Engineer: Our target is a mycothiol-dependent enzyme of the maleylpyruvate isomerase family, from Nocardioides. The site is a patch of helices and adjoining loops.

Target sequence: MSPDLHHALQLLERSLAYTRESLTTVGPDRTGPSPCAGWSLADLLAHMDDGLDAFLEASGGSLRVEVPRRPGGDVAALQTKACALVGVWSGRMPPRVYVGDRPAPSPLIVTAAALEITVHGWDVAQATGAGRDIPEDLARALMPVAHAVVLPEDRPDRFAFPRRTTAAAGSSDVLLGFLGRS

Starting nanobody: QVQLVESGGGLAKPGGSLRLSCVATGTIDEILKMGWYRQAPGKDRELVAEIVSYSITRYADSVKGRFTISRDDAKNAVYLQMSDLKSEDTAVYYCNILYFIEIGNTYTEYDYWGQGTRVTVSS

Co-folded model of the target and the binder:
């Protein structure tokens, strides 16, 4: 395993730990809104479930980009898939993974997943009212990833335009603002 | 205060090589991204190459396979190895860094540019 892949997997472990804790705050009523416009908490959880499946499948060399929405979002299933992901990628991850027909280095795919998983962990915590911030050291570690994967041409379609933060903002607030969240 | 010291530009013949260097000095907690841009006379500034954490690189299509970016985190340095130089590579090359400083609970990012180093490729 390359040093870059090893360090990327350590970041993913931290991201999964944060998001798994957020998932513990999900109760039986999932009809309320989430920070993702137009998505209920149930919609968000189903999206996360589909995303974990896509990430698990990426050990085979391809990360699928379009999949029909499926039933899902069971918290126990999400926890099981989150636990499995690091182990699967530690044991078997090709040097490159195809996103559509374009290859990407595996450390980029792993760190992009860490970013997505962390941000959706925050979305869950907001939707449940737990209000947990992303830990400052985790947000700090994700900032280089955010700058690598979010390109100007990705806005506004994939990412909202950045939101202004105060001059006294910590790394969590700056990361969320960069990603168009408040 | 951050300072960028660029070097390695100059005159080259077609097919030749040059190595650009850029060293950042000053108070920096971490460099998030480093890169090289260029501006030819009468043209807009364009990305040449950039490098972020995990050795992730991006190159302009016009330089892929000919130019290599690398970084030395111990020196806060970024390098551009230019090979198989062509006349269209003639431009002023600018070093760019994105870095942060954190004081207490305040995280601030800075986007800083070098003064530029001229590269001329003439037949």
């Amino acid at each position: 395993m390359s040093p870059d892949l090893h360090h990327a997997l350590q970041l993913l472990e931290r991201s999964l730990a944060y998001t798994r804790e957020s998932l513990t705050t999900v109760g039986p009523d999932r009809t309320g809104p989430s920070p993702c416009a137009g998505w209920s908490l149930a919609d968000l959880l189903a999206h996360m479930d589909d995303g974990l499946d896509a990430f698990l499948e990426a050990s085979g060399g391809s990360l699928r980009v379009e999949v029909p929405r499926r039933p899902g979002g069971d918290v126990a299933a999400l926890q099981t898939k989150a636990c499995a992901l690091v182990g699967v990628w530690s044991g078997r991850m090709p040097p490159r993974v195809y996103v559509g027909d374009r290859p990407a280095p595996s450390p980029l795919i792993v760190t992009a997943a860490a970013l997505e998983i962390t941000v959706h962990g925050w979305d869950v915590a907001q939707a449940t009212g737990a209000g947990r911030d992303i830990p400052e050291d985790l947000a700090r570690a994700l900032m280089p990833v955010a700058h690598a994967v979010v390109l100007p041409e990705d806005r506004p379609d994939r990412f909202a335009f950045p939101r202004r933060t105060t001059a006294a903002a910590g790394s969590s607030d700056v990361l969320l603002g960069f990603l168009g969240r408040s | 205060q951050v300072q960028l010291v660029e070097s390695g530009g100059g005159l080259a013949k077609p097919g030749g090589s040059l190595r650009l260097s850029c060293v950042a000095t000053g108070t920096i907690d971490e460099i998030l991204k480093m890169g090289w841009y260029r501006q030819a006379p009468g043209k807009d500034r364009e990305l040449v190459a950039e490098i972020v954490s995990y050795s992730i690189t991006r190159y302009a299509d016009s330089v892929k396979g000919r130019f290599t970016i690398s970084r030395d985190d111990a020196k806060n340095a970024v390098y551009l190895q230019m090979s198989d130089l062509k006349s269209e590579d003639t431009a002023v090359y600018y070093c760019n860094i994105l870095y942060f400083i954190e004081i207490g609970n305040t995280y601030t990012e800075y986007d800083y540019w070098g003064q530029g180093t001229r590269v001329t490729v003439s037949s």

Analyst: Every structure and binding effect here is computed, not measured. Numbering is sequential along each chain, without an antibody scheme. Residues are the nanobody's unless called the target's, and the template is the best design so far.

Engineer: Does the p.Leu32Phe, p.Val52Thr variant bind more tightly than the starting template?

Analyst: No, far less tightly, by prediction. In CDR1, Leu32 touches target Pro144, while Phe32 also reaches Met143 and His147 on that helix. CDR2's residue 52 stays against target Ala148. These contacts don't explain the loss.

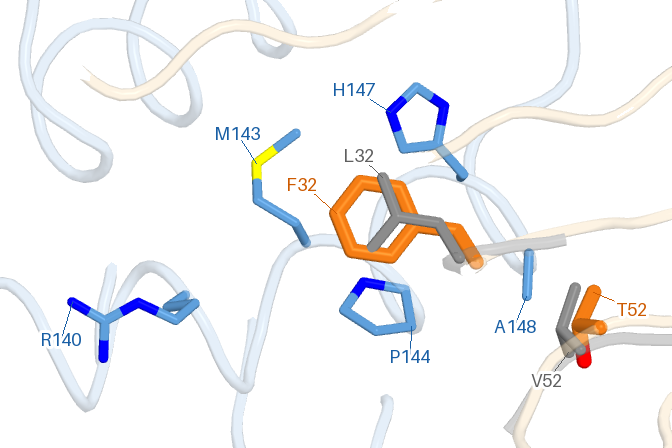
Mutations p.Leu32Phe and p.Val52Thr, old side chains gray and new orange, with target Met143, Pro144, His147 and Ala148 in blue. Here and below, any dashes link polar atoms that lie close in one sampled model; the description keeps to bonds found in a majority of the models.

Engineer: Would swapping in p.Leu32Phe with p.Tyr54Leu improve our hit?

Analyst: No, it's a large predicted setback. CDR2's Tyr54 lies against target Asp4, His7, Ala8 and Thr111, but the variant has no reliable pose. Phe32 features in both losses, suggesting its ring fits poorly.

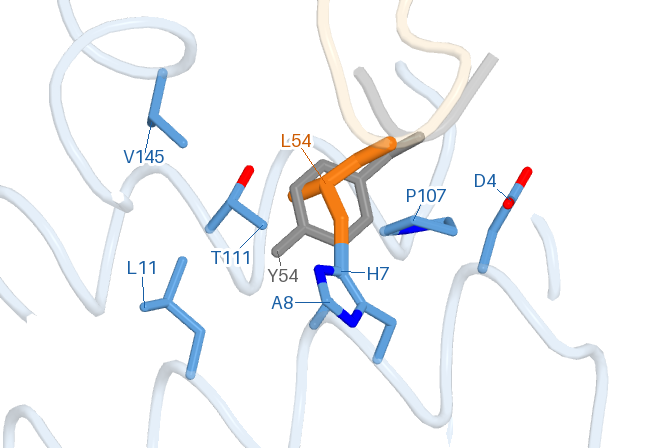
Mutation p.Tyr54Leu near target Asp4, His7, Ala8 and Thr111.

Engineer: If we make p.Glu30Phe and p.Tyr107Leu, do we lose affinity?

Analyst: Yes, predicted affinity falls sharply, and the pose is uncertain. CDR1's Glu30 only grazes target Pro144, whereas CDR3's Tyr107 nestles against target Met143, Gly170, Ser171 and Val174. Leucine may fill that space poorly.

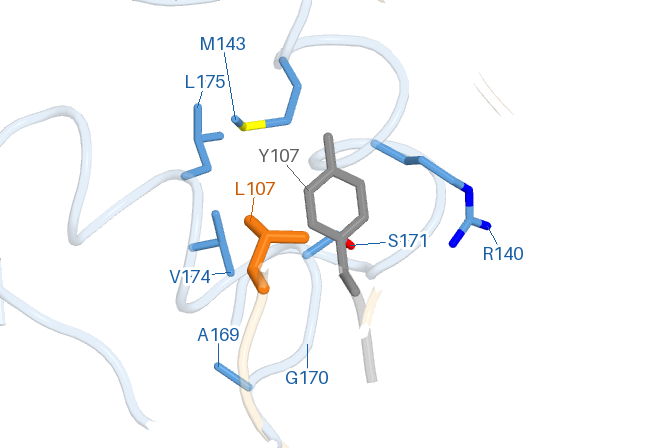
Mutation p.Tyr107Leu, overlaid on the earlier pose, near target Met143 and Val174.

Engineer: Does p.Val52Thr with p.Ile56Val gain or lose affinity?

Analyst: It gains predicted affinity and becomes the template. These CDR2 residues keep their respective partners, target Ala148 and Leu108, while Tyr54 gains target Pro144. The smaller valine may let the loop settle differently, though neither mutation is isolated.

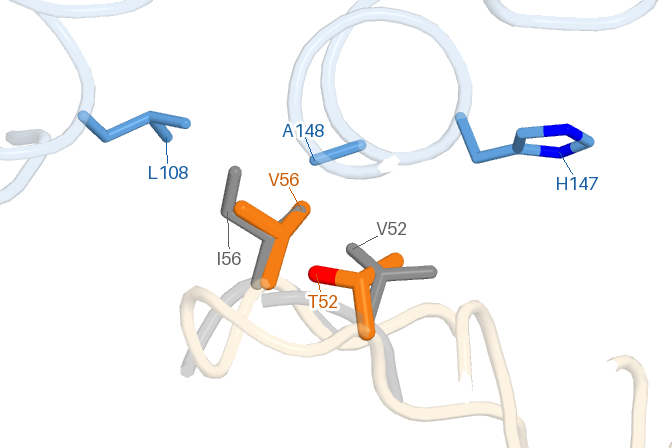
Mutations p.Val52Thr and p.Ile56Val near target Leu108 and Ala148, with the old binder overlaid on the new pose.

Engineer: My colleague thinks p.Tyr54Arg with p.Thr106Ser binds more poorly. Is that true?

Analyst: Yes, far more poorly in the prediction. The template's Tyr54 covers target Leu108, Thr111, Pro144, Val145 and Ala148. Arginine keeps only the last, and its charge probably suits this mostly nonpolar patch badly. In CDR3, Ser106 loosens threonine's contact with target Ala168.

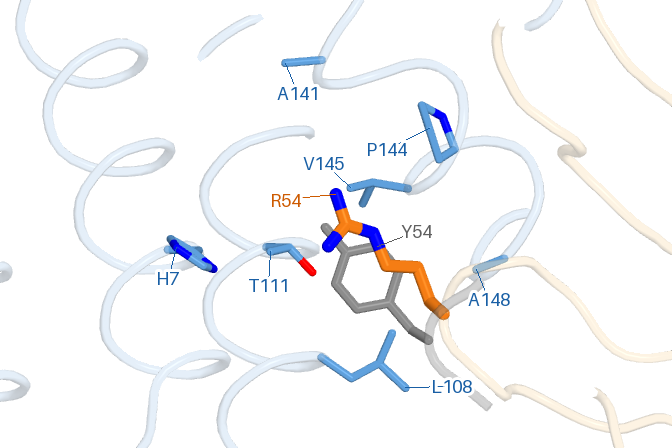
Mutation p.Tyr54Arg near target Leu108, Val145 and Ala148.

Engineer: Does p.Thr52Val with p.Tyr107Trp bind more tightly?

Analyst: No, modelled binding is far weaker, with no dependable pose. Valine restores the original residue beside target Ala148, while tryptophan may be too bulky between target Met143 and Val174.

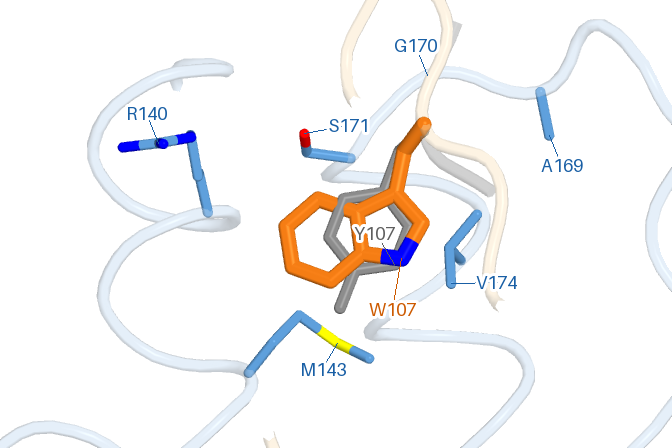
Mutation p.Tyr107Trp near target Met143 and Val174.

Engineer: Would p.Arg58Ile with p.Glu109Arg be an improvement?

Analyst: No, a large setback is predicted, and the pose is unresolved. In the template, CDR2's Arg58 rests on target Pro152, and CDR3's Glu109 hydrogen-bonds to target His147. Reversing the glutamate's charge plausibly disrupts that bond.

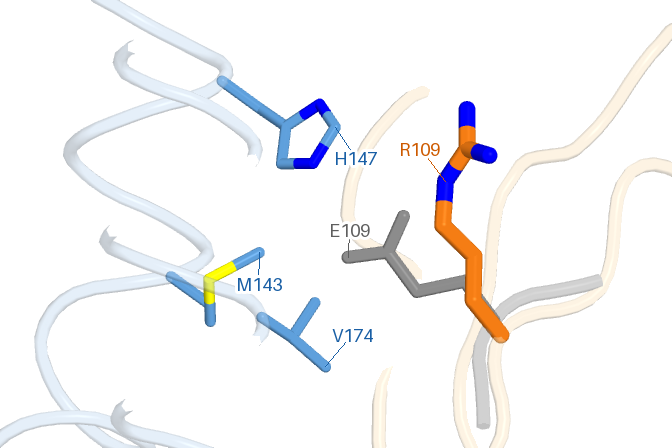
Mutation p.Glu109Arg, overlaid on the earlier pose, near target His147.

Engineer: Do we lose affinity with p.Glu30Phe and p.Glu109Ile?

Analyst: Yes, computed affinity drops steeply, without a trustworthy pose. Isoleucine's side chain cannot hydrogen-bond to target His147, though phenylalanine near target Pro144 may also hurt.

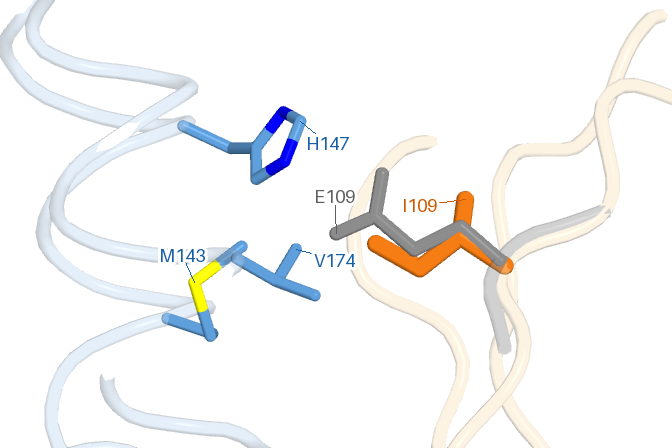
Mutation p.Glu109Ile, overlaid on the earlier pose, near target His147.

Engineer: Explain whether p.Tyr54Arg with p.Thr106Ala gains or loses affinity.

Analyst: It loses much of its predicted affinity. Ala106 preserves the contact with target Ala168, but Arg54 again retains only target Ala148. That points toward arginine as the liability.

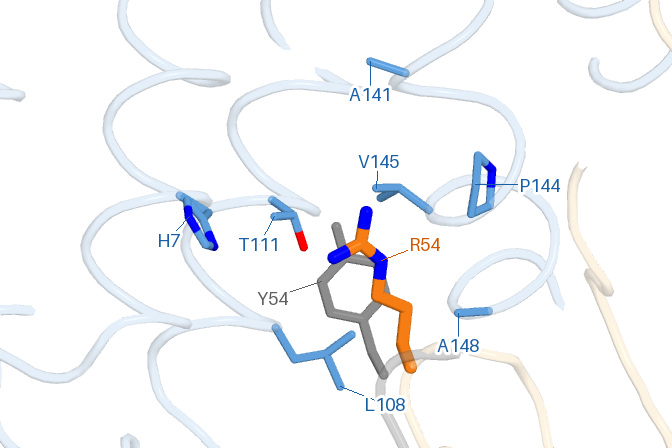
Mutation p.Tyr54Arg near target Pro144, Val145 and Ala148.

Engineer: Is my colleague right that p.Ser53His with p.Tyr107Val weakens binding?

Analyst: Yes, weaker binding is predicted. CDR2's His53 meets target Pro144, which serine only brushes. Val107 keeps tyrosine's packing partners and its backbone hydrogen bond to target Ala169. The cost may lie elsewhere: Tyr54 loses target Pro144 and Val145, and Glu102 loses its hydrogen bond to target Ser171.

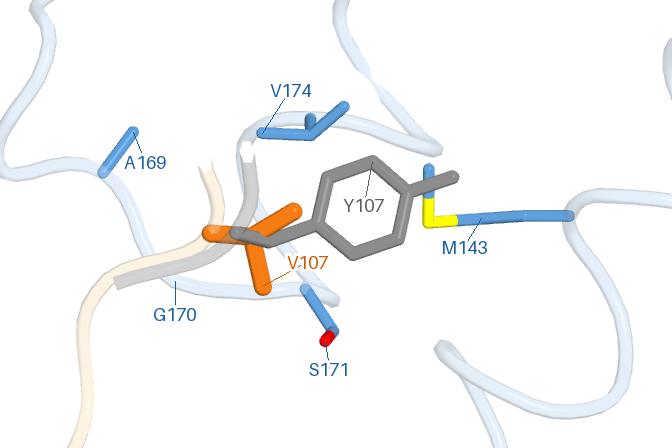
Mutation p.Tyr107Val near target Met143, Ala169 and Val174.

Engineer: Does the p.Leu32Pro, p.Tyr54Phe variant bind more tightly?

Analyst: No, expected binding is far weaker, and no pose is convincing. Proline may distort CDR1 where Leu32 touches target Met143, Pro144 and His147. Phenylalanine removes only Tyr54's hydroxyl, but the effects can't be separated.

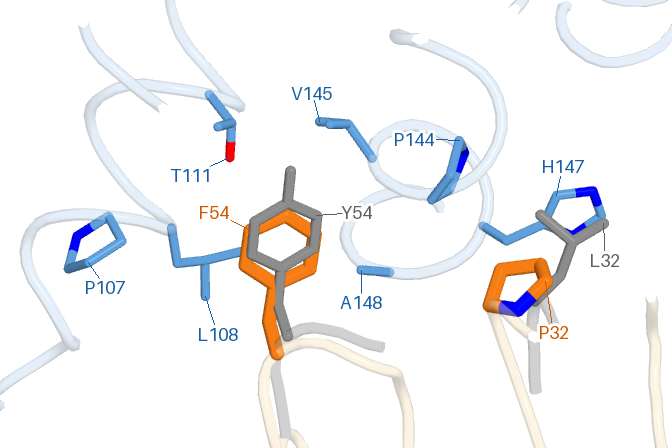
Mutations p.Leu32Pro and p.Tyr54Phe near target Leu108, Pro144 and His147.

Engineer: Would switching to p.Thr52Ile with p.Thr106Phe improve our hit?

Analyst: No, it's a major computed setback, with uncertain placement. The threonines sit against target Ala148 and Ala168 respectively, where larger side chains may lack room.

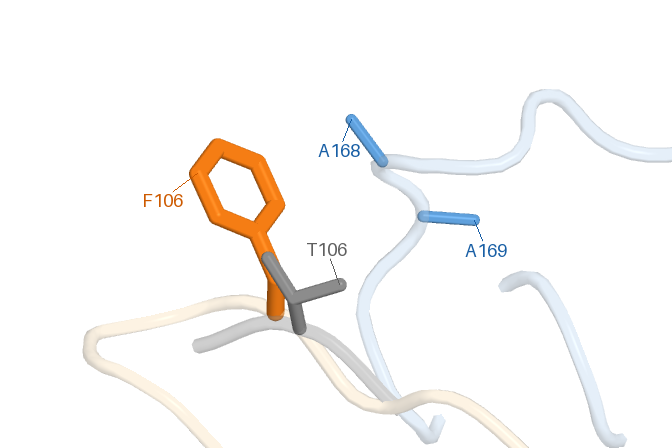
Mutation p.Thr106Phe near target Ala168 and Ala169.

Engineer: If we make p.Tyr54Leu and p.Asn105Gly, do we lose affinity?

Analyst: No, we gain predicted affinity, and both mutations join the template. Leu54 makes a smaller, nonpolar contact with target Val145 and Ala148, and Val56 also reaches the latter. CDR3's residue 105 skims target Ala169 and Gly170 before and after, so glycine may help by easing the loop's turn. Leu54 also appears in a losing variant with Phe32, so it can't simply take the credit.

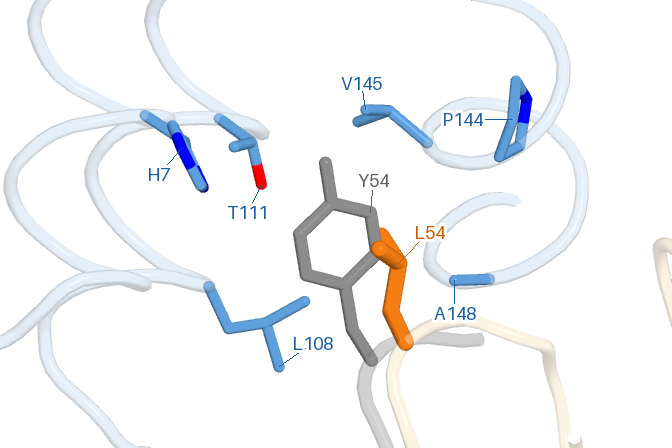
Mutation p.Tyr54Leu near target Val145 and Ala148.

Engineer: Does p.Glu30Arg with p.Leu32Tyr gain or lose affinity?

Analyst: It loses heavily in the prediction and can't be placed reliably. Residue 30 reverses charge near target Pro144, and another aromatic ring replaces Leu32, possibly crowding target Pro144 and His147.

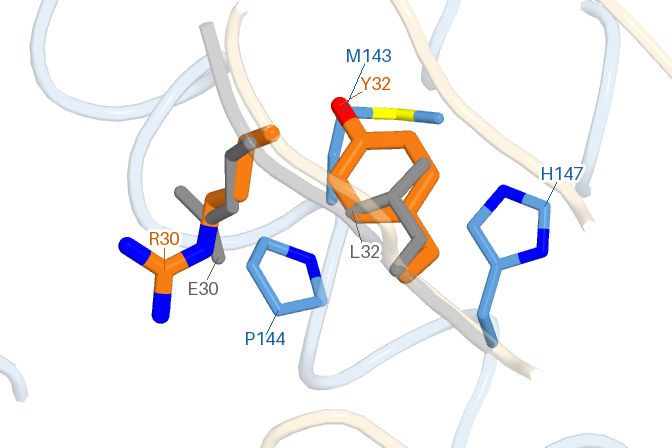
Mutations p.Glu30Arg and p.Leu32Tyr near target Pro144 and His147.

Engineer: My colleague expects poorer binding from p.Glu30Trp with p.Glu102Asp. Do you agree?

Analyst: Yes, predicted binding is far poorer, with no secure pose. CDR3's Glu102, though near target Glu136's like charge, forms a salt bridge with target Arg140 and a hydrogen bond with target Ser171. Aspartate may be too short for these, and bulky Trp30 may contribute.

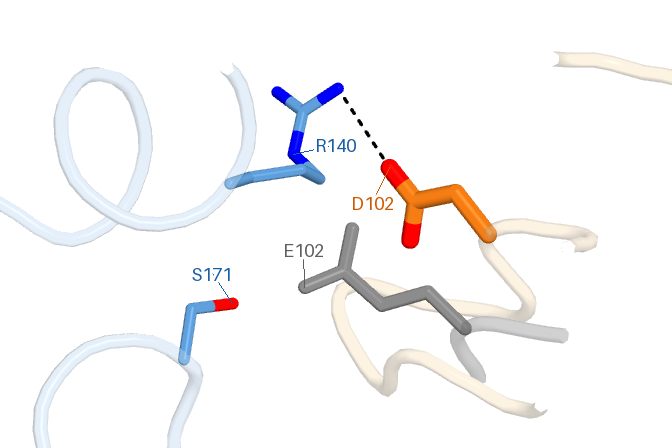
Mutation p.Glu102Asp near target Arg140 and Ser171.

Engineer: Does p.Arg58Trp with p.Tyr107His bind more tightly than the template?

Analyst: No, less tightly as modelled. His107 keeps tyrosine's contacts and adds a hydrogen bond to target Ser171. However, Trp58 scarcely reaches arginine's partner, target Pro152, and target His147 loses both Leu98's packing and Glu109's hydrogen bond. Those losses may outweigh the new bond.

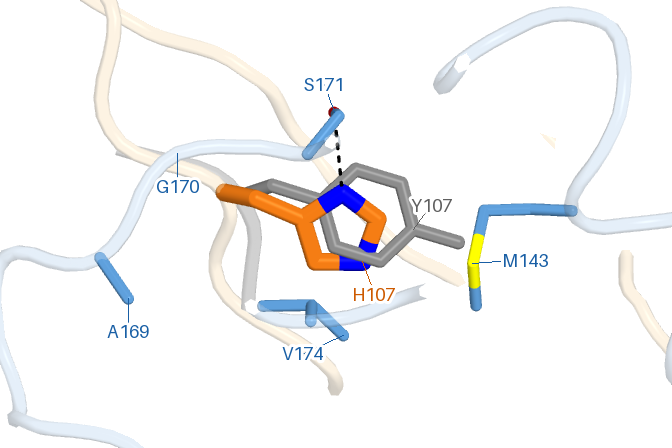
Mutation p.Tyr107His near target Met143, Ser171 and Val174.

Engineer: Would adopting p.Ser55Asp with p.Phe100Ser improve our hit?

Analyst: Yes, it's a predicted improvement and becomes the template. CDR2's residue 55 has no stable contact either way. In CDR3, Ser100 gives up phenylalanine's packing against target Arg140, which Tyr107 now touches. Glu109 adds packing against target His147, while Glu102 loses its bond to target Ser171. CDR3 may settle better, but the contacts don't clearly explain the gain.

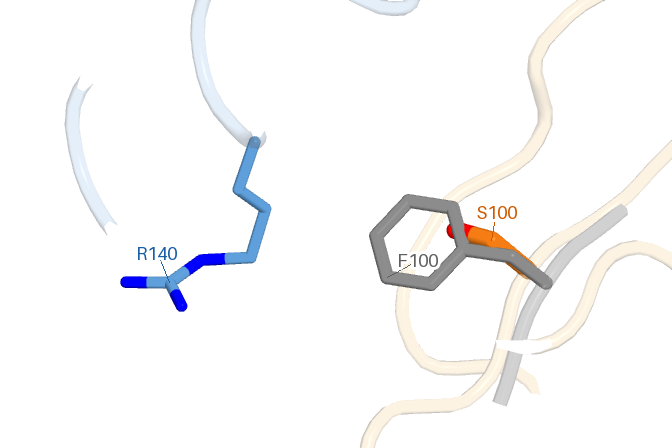
Mutation p.Phe100Ser near target Arg140.

Engineer: Which design is best overall?

Analyst: This template, predicted to bind far better than the start, with a confidently modelled interface. It carries p.Val52Thr, p.Tyr54Leu, p.Ser55Asp, p.Ile56Val, p.Phe100Ser and p.Asn105Gly.

Final sequence: QVQLVESGGGLAKPGGSLRLSCVATGTIDEILKMGWYRQAPGKDRELVAEITSLDVTRYADSVKGRFTISRDDAKNAVYLQMSDLKSEDTAVYYCNILYSIEIGGTYTEYDYWGQGTRVTVSS

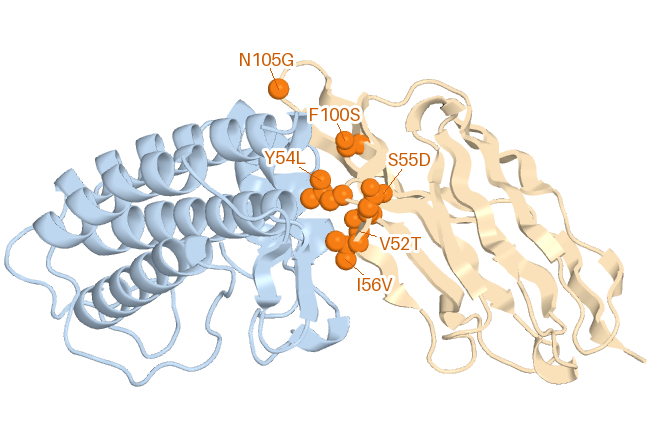
The final complex, target pale blue and binder pale orange, with side chains that differ from the start as orange spheres.

Engineer: What does this target want from a binder?

Analyst: The predictions favor compact, uncharged Thr52, Leu54 and Val56 on the nonpolar patch of target Leu108, Val145 and Ala148. They also favor Leu32 against target Pro144 and His147, and Arg58 against target Pro152, with a salt bridge to target Glu153.

In CDR3, they favor long acidic side chains: Glu102 for target Arg140, and Glu109, alongside nonpolar Leu98, for target His147. Small Thr106 suits target Ala168, while Tyr107 packs between target Met143 and Val174 and bonds through its backbone to target Ala169.

Because the mutations come in pairs, individual blame is tentative. Still, the predictions disfavor aromatics or proline at 32, arginine at 54, extra bulk at 52 or 106, and replacing Glu30, Arg58, Glu102, Tyr107 or Glu109.